# Reshaping a minibinder against a DUF1905 protein

Our starting design is a 64-residue minibinder that lays its first helix across the strands and loops of its target, a DUF1905 domain-containing protein from Acidobacteriaceae. Every structure and outcome here is a model's prediction, and none comes from an experiment.

Target sequence: MKQEFKAVLVAKGPKGAWTYLSAPFDVQEVFGSKARVAVAGTINGFPFRNSLMPEGDGTHSMMVSKKLLAGAKAQAGDIVTVSLDRDEEERPVTVPEELQIALKKHSHAAALFATLTPSQKSEYADWVSSAKQAATQASRSAKAIEMLAAGKKHVR

Starting design: MNLTEEEALFYLYLGYRAVKRGGVPKPSPETRELMRRAIRILREEYPEVYEESREAIRLVKQLI

Backbone model:
Amino acid sequence: MKQEFKAVLVAKGPKGAWTYLSAPFDVQEVFGSKARVAVAGTINGFPFRNSLMPEGDGTHSMMVSKKLLAGAKAQAGDIVTVSLDRDEEERPVTVPEELQIALKKHSHAAALFATLTPSQKSEYADWVSSAKQAATQASRSAKAIEMLAAGKKHVR
Amino acid sequence: MNLTEEEALFYLYLGYRAVKRGGVPKPSPETRELMRRAIRILREEYPEVYEESREAIRLVKQLI
Repeated sequence: MKQEFKAVLVAKGPKGAWTYLSAPFDVQEVFGSKARVAVAGTINGFPFRNSLMPEGDGTHSMMVSKKLLAGAKAQAGDIVTVSLDRDEEERPVTVPEELQIALKKHSHAAALFATLTPSQKSEYADWVSSAKQAATQASRSAKAIEMLAAGKKHVR
Repeated sequence: MNLTEEEALFYLYLGYRAVKRGGVPKPSPETRELMRRAIRILREEYPEVYEESREAIRLVKQLI
């Protein structure tokens, strides 16, 4: 359900270099997750896609990059108007051909891969595709299958 | 990868907070891997942000 609220931008980190805001609502109640929640919306009318990140104490926050601050014409200490909703559109994940081939041959690994988040899928895809030679992509794809068959959700 | 600039900064912030607070549990292996990826992404894709965060990055590397 779309959320509209005002929030204070807070400076954090060494010399106040990082800016964030806290969600003034229970993210688990509204969006159904205690974990990272992808969101899209606007800050002072300026569009963004970001994530509400769990702080560990039951609250969520999101970092506001300098690019986003500039677009929103805001700075730390300002009150901003935020409109956001859960962004259910997955980020595109391009699975390289060699990994697709390997997954088709190994249904158990393919089943686990299908359950991965877009970020986890991208870890595998990027690792394979970063190799410039097809033979190396095939070797990395075979290794990816072994890791997936072992239940590993991350490349490392 | 697939961490945005904002997500990478968040994991850096988590590591920085853990170093500064003391007495908190060491982050899980999974969280430490995300911190390593965050630092790499900032270095490779957001070099101005990386330089602004260099001292925090040095501290966080003690955790990872």

Residues belong to the binder unless we call them the target's. Early in the first helix, Glu6 hydrogen-bonds to target Ser65, and Glu7 pairs with target Arg36 and Arg91. Leu9, Phe10 and Tyr11 together cover target Met53 and Met63. Farther along, Leu12, Tyr13 and Tyr16 gather around target Trp18, joined by Ser53 and Ala56 from the third helix.

We compare each candidate with the baseline, the best design so far. Its substitutions carry forward only if it becomes the new baseline.

## Glu7 to Leu, Glu33 to Lys, Glu52 to Arg

This candidate is inferior by the score. Leu7 still touches target Met53 but gives up the salt bridges and a hydrogen bond to target Ser51. Arg52 puts a positive charge beside target Lys66, formerly Glu52's partner, while Lys33 makes no lasting contact. The binder shifts, plausibly because its charges match less well.

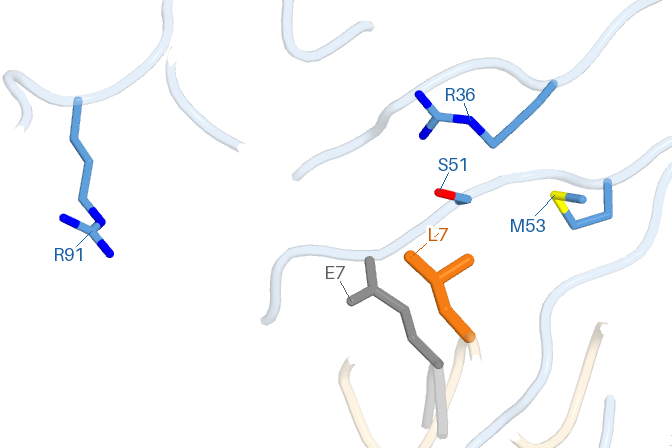
Glu7 to Leu, with the old side chain gray, the new one orange, and target Arg36, Ser51, Met53 and Arg91 blue. These views use one predicted model apiece and draw its polar contacts as dashes; the description keeps to bonds found in a majority of the models.

## Glu5 to Asp, Phe10 to Leu

Together, these substitutions are predicted to impair binding severely, and the binder cannot be placed reliably. Glu5 only grazes target Ser65, whereas Phe10 lies against target Met53 and Glu55, so losing the ring seems the likelier cause.

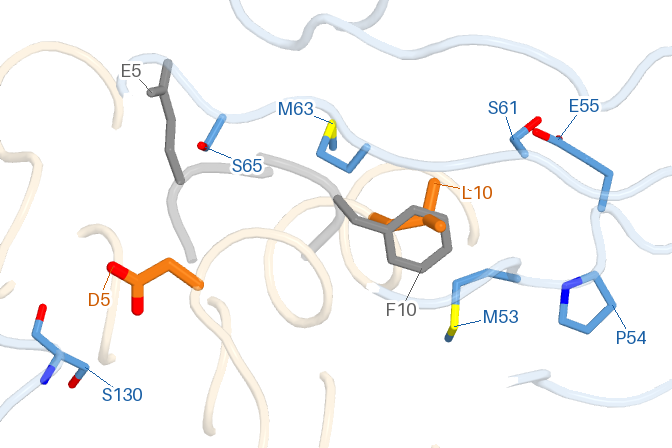
Phe10 to Leu and Glu5 to Asp, with target Met53, Glu55, Met63 and Ser65.

## Asn2 to Gly

Glycine here leaves predicted binding essentially unchanged, and we keep Asn2. Its hydrogen bonds to target Arg91, Ser122 and Asp126 disappear in this candidate, suggesting that this loop contact adds little.

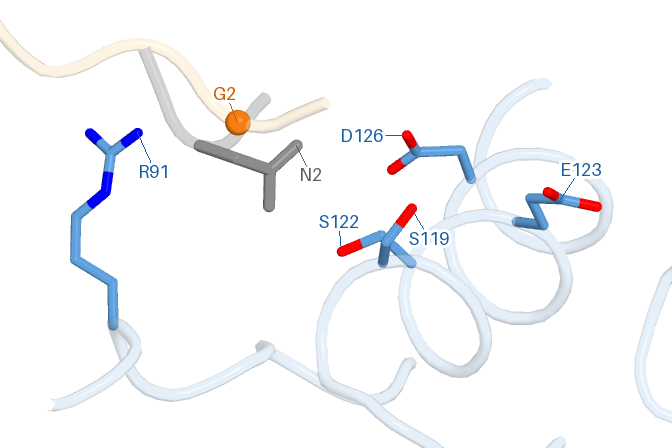
Asn2 to Gly, with target Arg91, Ser122 and Asp126.

## Tyr13 to Met

Methionine is superior by the score and enters the baseline. It keeps tyrosine's contacts with target Trp18, Tyr20 and Met63, while dropping the hydrogen bond to target Glu55. A flexible, nonpolar chain may fit this hydrophobic patch better than a rigid ring.

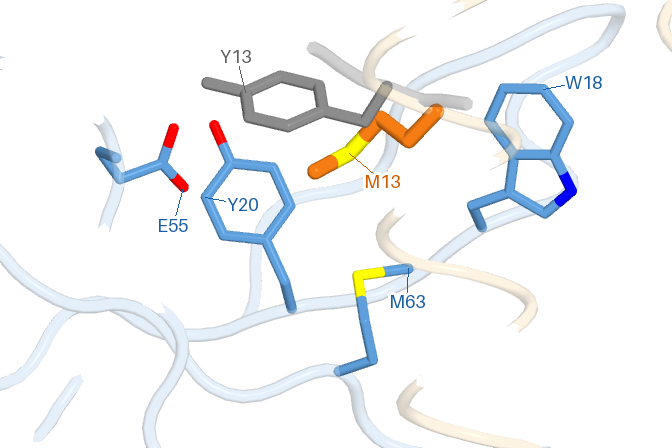
Tyr13 to Met, with target Trp18, Tyr20, Glu55 and Met63.

## Arg17 to Glu, Leu34 to Lys, Ser53 to Asn

This trio is predicted to impair binding. Position 17 trades a salt bridge with target Glu55 for one with target Lys12, Asn53 keeps a hydrogen bond to target Trp18, and position 34 stays off the interface. Ala56 loses touch with target Pro14, but the contacts single out no cause.

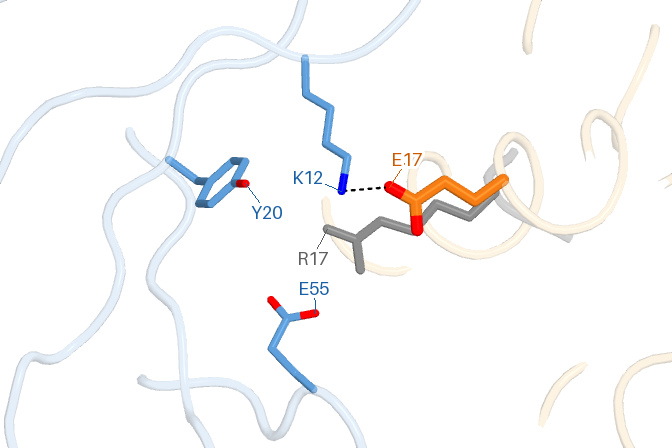
Arg17 to Glu, with target Lys12, Tyr20 and Glu55.

## Leu14 to Lys, Tyr16 to Trp

The pair is predicted to improve binding, and both join Met13 in the baseline. Trp16 meets target Gly13, Pro14 and Trp18 just as tyrosine does, perhaps covering them more fully, while Lys14 brushes target Glu55. Nearby, Met13 reaches target Lys12, and Arg17 gains a hydrogen bond to target Tyr20. Either substitution could be responsible.

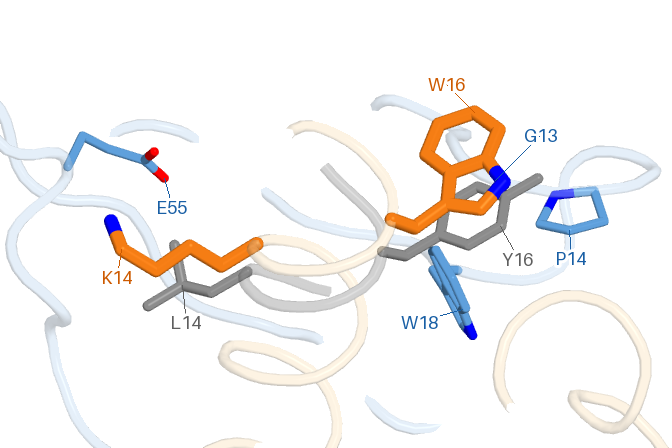
Tyr16 to Trp and Leu14 to Lys, with target Gly13, Pro14, Trp18 and Glu55.

## Asn2 to Asp, Arg17 to Lys, Ala56 to Ile

By the score, this candidate is far inferior. Asp2 loses a backbone hydrogen bond with target Asp126. Lys17, though still positive, keeps neither of arginine's bonds to target Tyr20 and Glu55. Ile56 touches target Pro14 but no longer target Trp18, so several losses may be adding up.

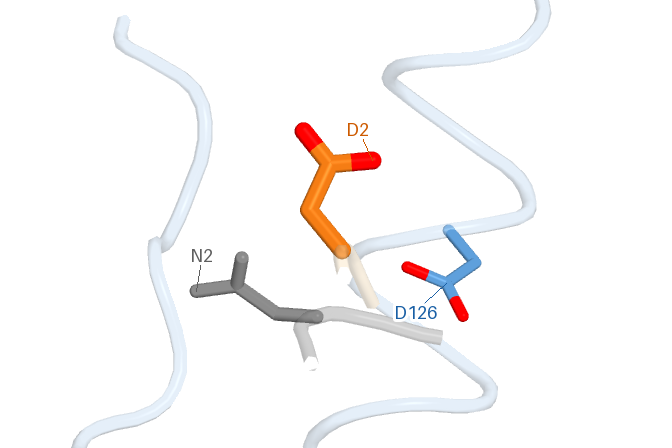
Asn2 to Asp, with target Asp126.

## Glu6 to Lys, Met13 to Ile, Arg17 to Tyr

These substitutions are predicted to impair binding greatly, leaving no dependable arrangement of the complex. They reverse a charge beside target Ser65, introduce a branched chain by target Trp18, and remove the salt bridge to target Glu55. Any of these could contribute.

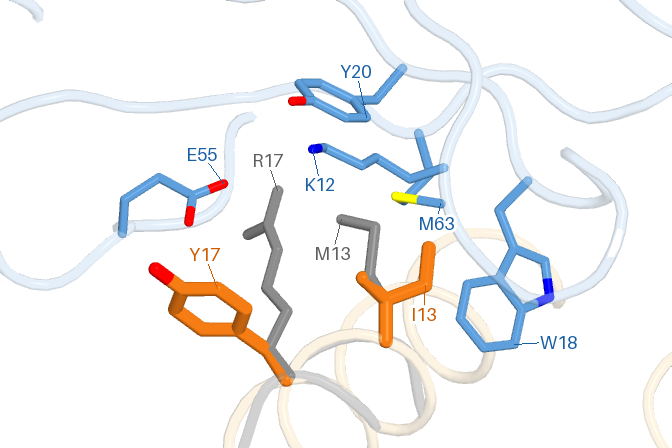
Met13 to Ile and Arg17 to Tyr, laid onto the baseline's pose, with target Lys12, Trp18, Tyr20 and Glu55.

## Arg17 to Phe, Glu52 to Asn

The result is far inferior by the score. Phe17 rests against target Lys12, Asn52 finds no regular partner, and Leu9 leaves target Met63. The salt bridges to target Glu55 and Lys66 both vanish, and the new ring contact apparently cannot compensate.

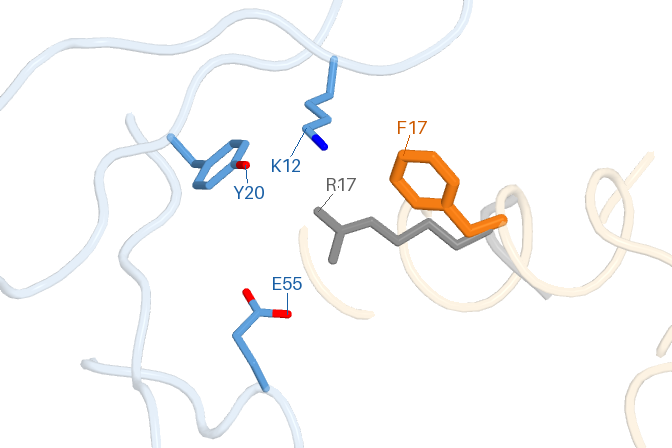
Arg17 to Phe, with target Lys12, Tyr20 and Glu55.

## Glu6 to Gln, Glu7 to Ile, Phe10 to Tyr

Here predicted binding is sharply impaired. The binder moves, with Gln6 hydrogen-bonding to target Ser51 and Tyr10 to the backbone of target Pro54. Ile7 holds none of glutamate's contacts, and Tyr11 and Met13 slip off the target's methionines. The new hydrogen bonds seem a poor exchange.

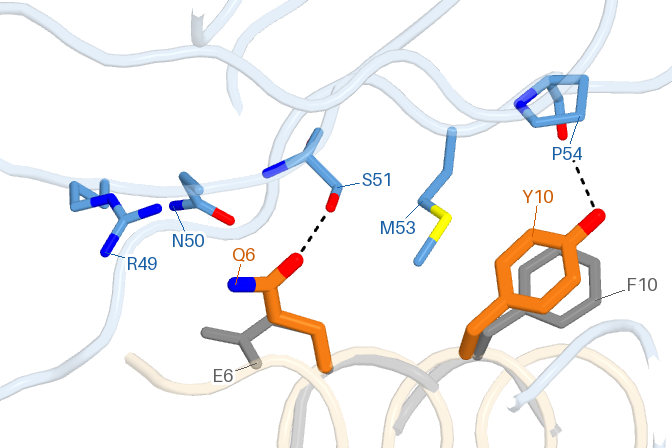
Glu6 to Gln and Phe10 to Tyr, with the old binder laid onto the new pose beside target Asn50, Ser51, Met53 and Pro54.

## Glu6 to Ile, Lys14 to Arg

This pair proves far inferior by the score, and no trustworthy placement emerges. Position 14 keeps its charge and has little contact to lose. Suspicion therefore falls on Ile6, whose side chain cannot hydrogen-bond to target Ser65.

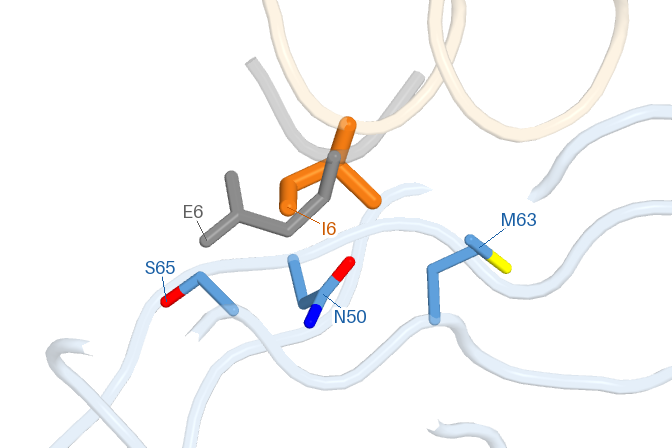
Glu6 to Ile, with target Asn50, Met63 and Ser65.

## Met1 to Phe, Glu5 to Ser, Glu6 to Thr

The combination is predicted to impair binding. Phe1 meets target Arg36 in place of target Asp126. Thr6 hydrogen-bonds to target Asn50 and touches target Met63, but neither it nor Ser5 reaches target Ser65. Shorter reach may matter, as may Phe10 losing contact with target Met63.

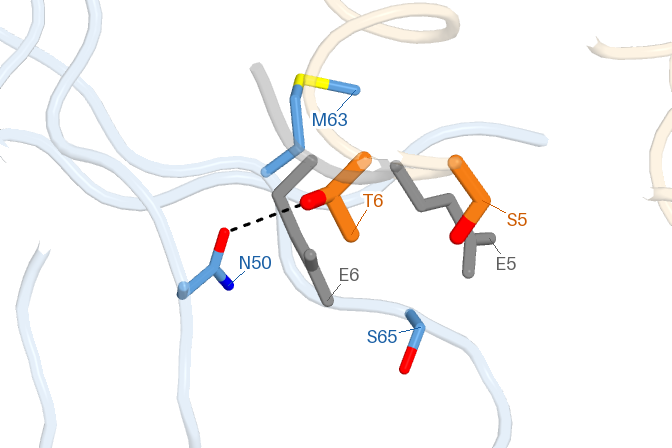
Glu6 to Thr and Glu5 to Ser, with target Asn50, Met63 and Ser65.

## Glu5 to Ile, Glu7 to Asp, Lys14 to Arg

This candidate is far inferior by the score, and its position on the target is uncertain. Aspartate keeps the charge but is one carbon shorter, perhaps too short to engage target Arg36 and Ser51. The other two substitutions may share the blame.

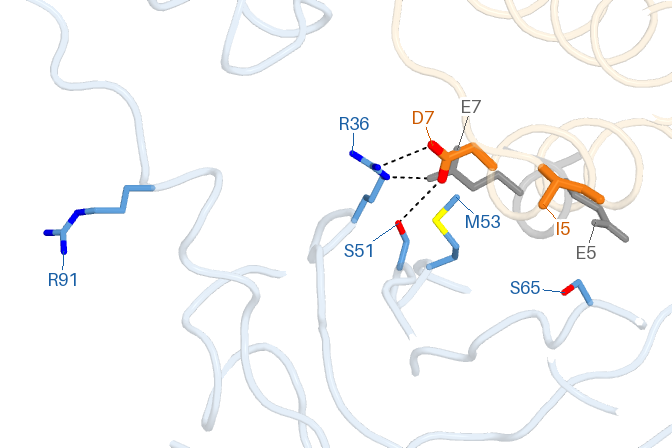
Glu7 to Asp and Glu5 to Ile, with target Arg36, Ser51, Ser65 and Arg91.

## Met1 to Ser, Ala8 to Ser, Arg17 to Glu

These three are predicted to improve binding, and all enter the baseline. Neither serine contacts the target consistently. Glu17 pairs with target Lys12, and Lys14 takes over the salt bridge to target Glu55, although Glu7 loses target Arg91.

Recall that Glu17 also appears in an earlier, inferior candidate, where Leu14 offers target Glu55 no charge. Satisfying both target charges may make the difference, though the accompanying substitutions differ too.

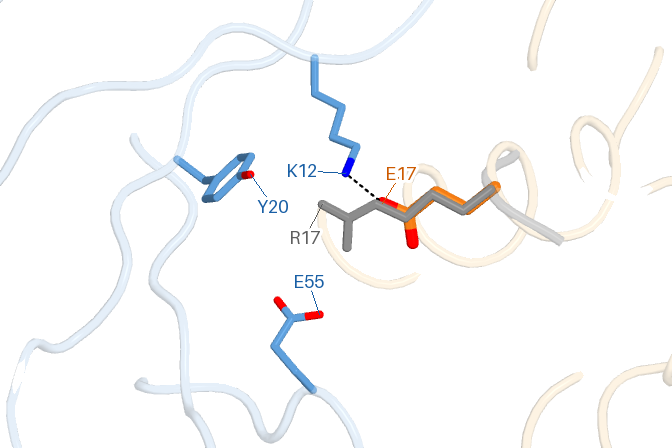
Arg17 to Glu, with target Lys12, Tyr20 and Glu55.

## Val24 to Lys, Ser53 to Asn

By the score, this candidate is about level, so the baseline stands. Loop position 24 remains off the interface, and Asn53 preserves the hydrogen bond to target Trp18. Either small polar residue seems to serve, despite some reshuffled contacts elsewhere.

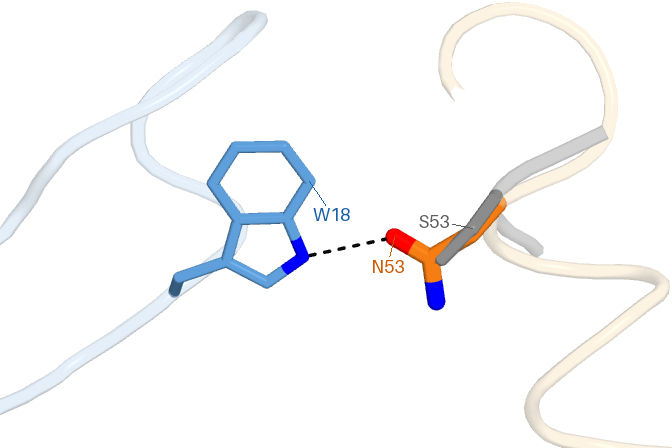
Ser53 to Asn beside target Trp18, with the old binder laid onto the new pose.

## Leu9 to Phe, Phe10 to Tyr, Tyr11 to Asp

This set is inferior by the score. Phe9 adds contact with target Trp18, and Tyr10 again bonds to the backbone of target Pro54, but Asp11 leaves target Met53 and Glu6 loses target Met63 and Ser65. Both candidates carrying Tyr10 shift on the target, hinting that its hydroxyl draws the helix out of place.

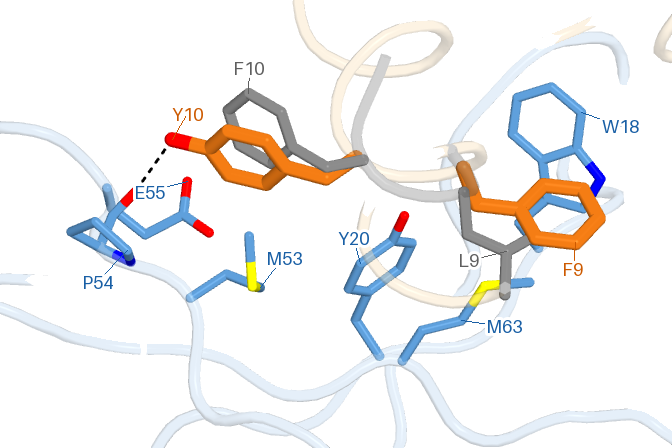
Phe10 to Tyr and Leu9 to Phe, with the old binder laid onto the new pose beside target Trp18, Met53, Pro54 and Met63.

## Glu7 to Met, Phe10 to Val

The two are predicted to impair binding heavily. Met7 lies against target Arg36 and Met53, without the salt bridge or the hydrogen bond to target Ser51. Val10 still touches both target methionines, presumably with less surface. Tyr11, Lys14 and Glu17 also lose contacts, suggesting a looser fit along the helix.

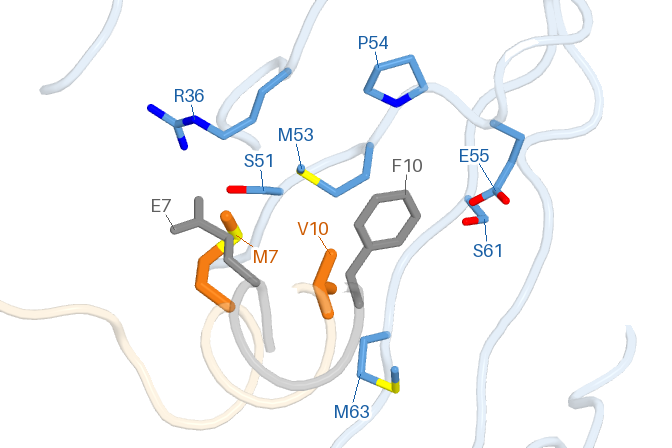
Glu7 to Met and Phe10 to Val, with target Arg36, Ser51, Met53 and Met63.

## Glu6 to Ile, Leu12 to Ile, Trp16 to Leu

This candidate is far inferior by the score and has no reliable docking position. Ile6 removes the hydrogen-bonding partner of target Ser65, while Ile12 and Leu16 reshape the surface that meets target Trp18. Both regions may suffer.

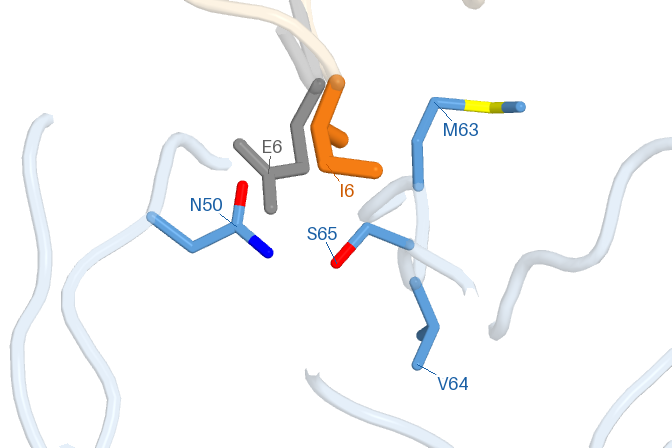
Glu6 to Ile, laid onto the baseline's pose, with target Asn50, Met63 and Ser65.

## The resulting design and what the target favors

The best design carries Met1 to Ser, Ala8 to Ser, Tyr13 to Met, Leu14 to Lys, Tyr16 to Trp and Arg17 to Glu. It is far superior to the start by the score, and its interface is predicted with confidence.

Final design: SNLTEEESLFYLMKGWEAVKRGGVPKPSPETRELMRRAIRILREEYPEVYEESREAIRLVKQLI

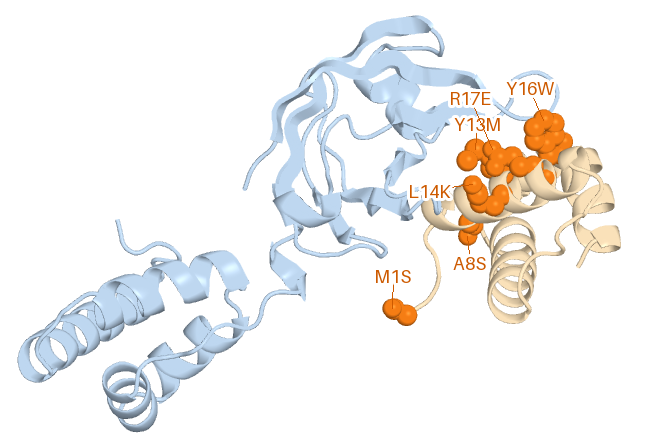
The final complex, with the target pale blue, the binder pale orange, and side chains that differ from the start as orange spheres.

The predictions favor a helix with a hydrophobic face flanked by matched polar groups. Leu9, Phe10 and Tyr11 cover target Met53 and Met63. Around target Trp18, they favor Leu12, flexible Met13 and broad Trp16, supported by small Ala56 and a hydrogen-bonding residue at position 53. Among the gains, only that of Met13 is isolated by a single substitution.

At the edges, the favored pairings are Glu6 with target Ser65, Glu7 with target Arg36 and Ser51, Lys14 with target Glu55, Glu17 with target Lys12, and Glu52 with target Lys66. Every candidate that replaces Glu6, Glu7, Phe10 or Glu52 is inferior by the score, though always alongside other changes. The predictions therefore argue against shortening or neutralizing those glutamates, reversing their charge, and shrinking or hydroxylating the side chain at position 10.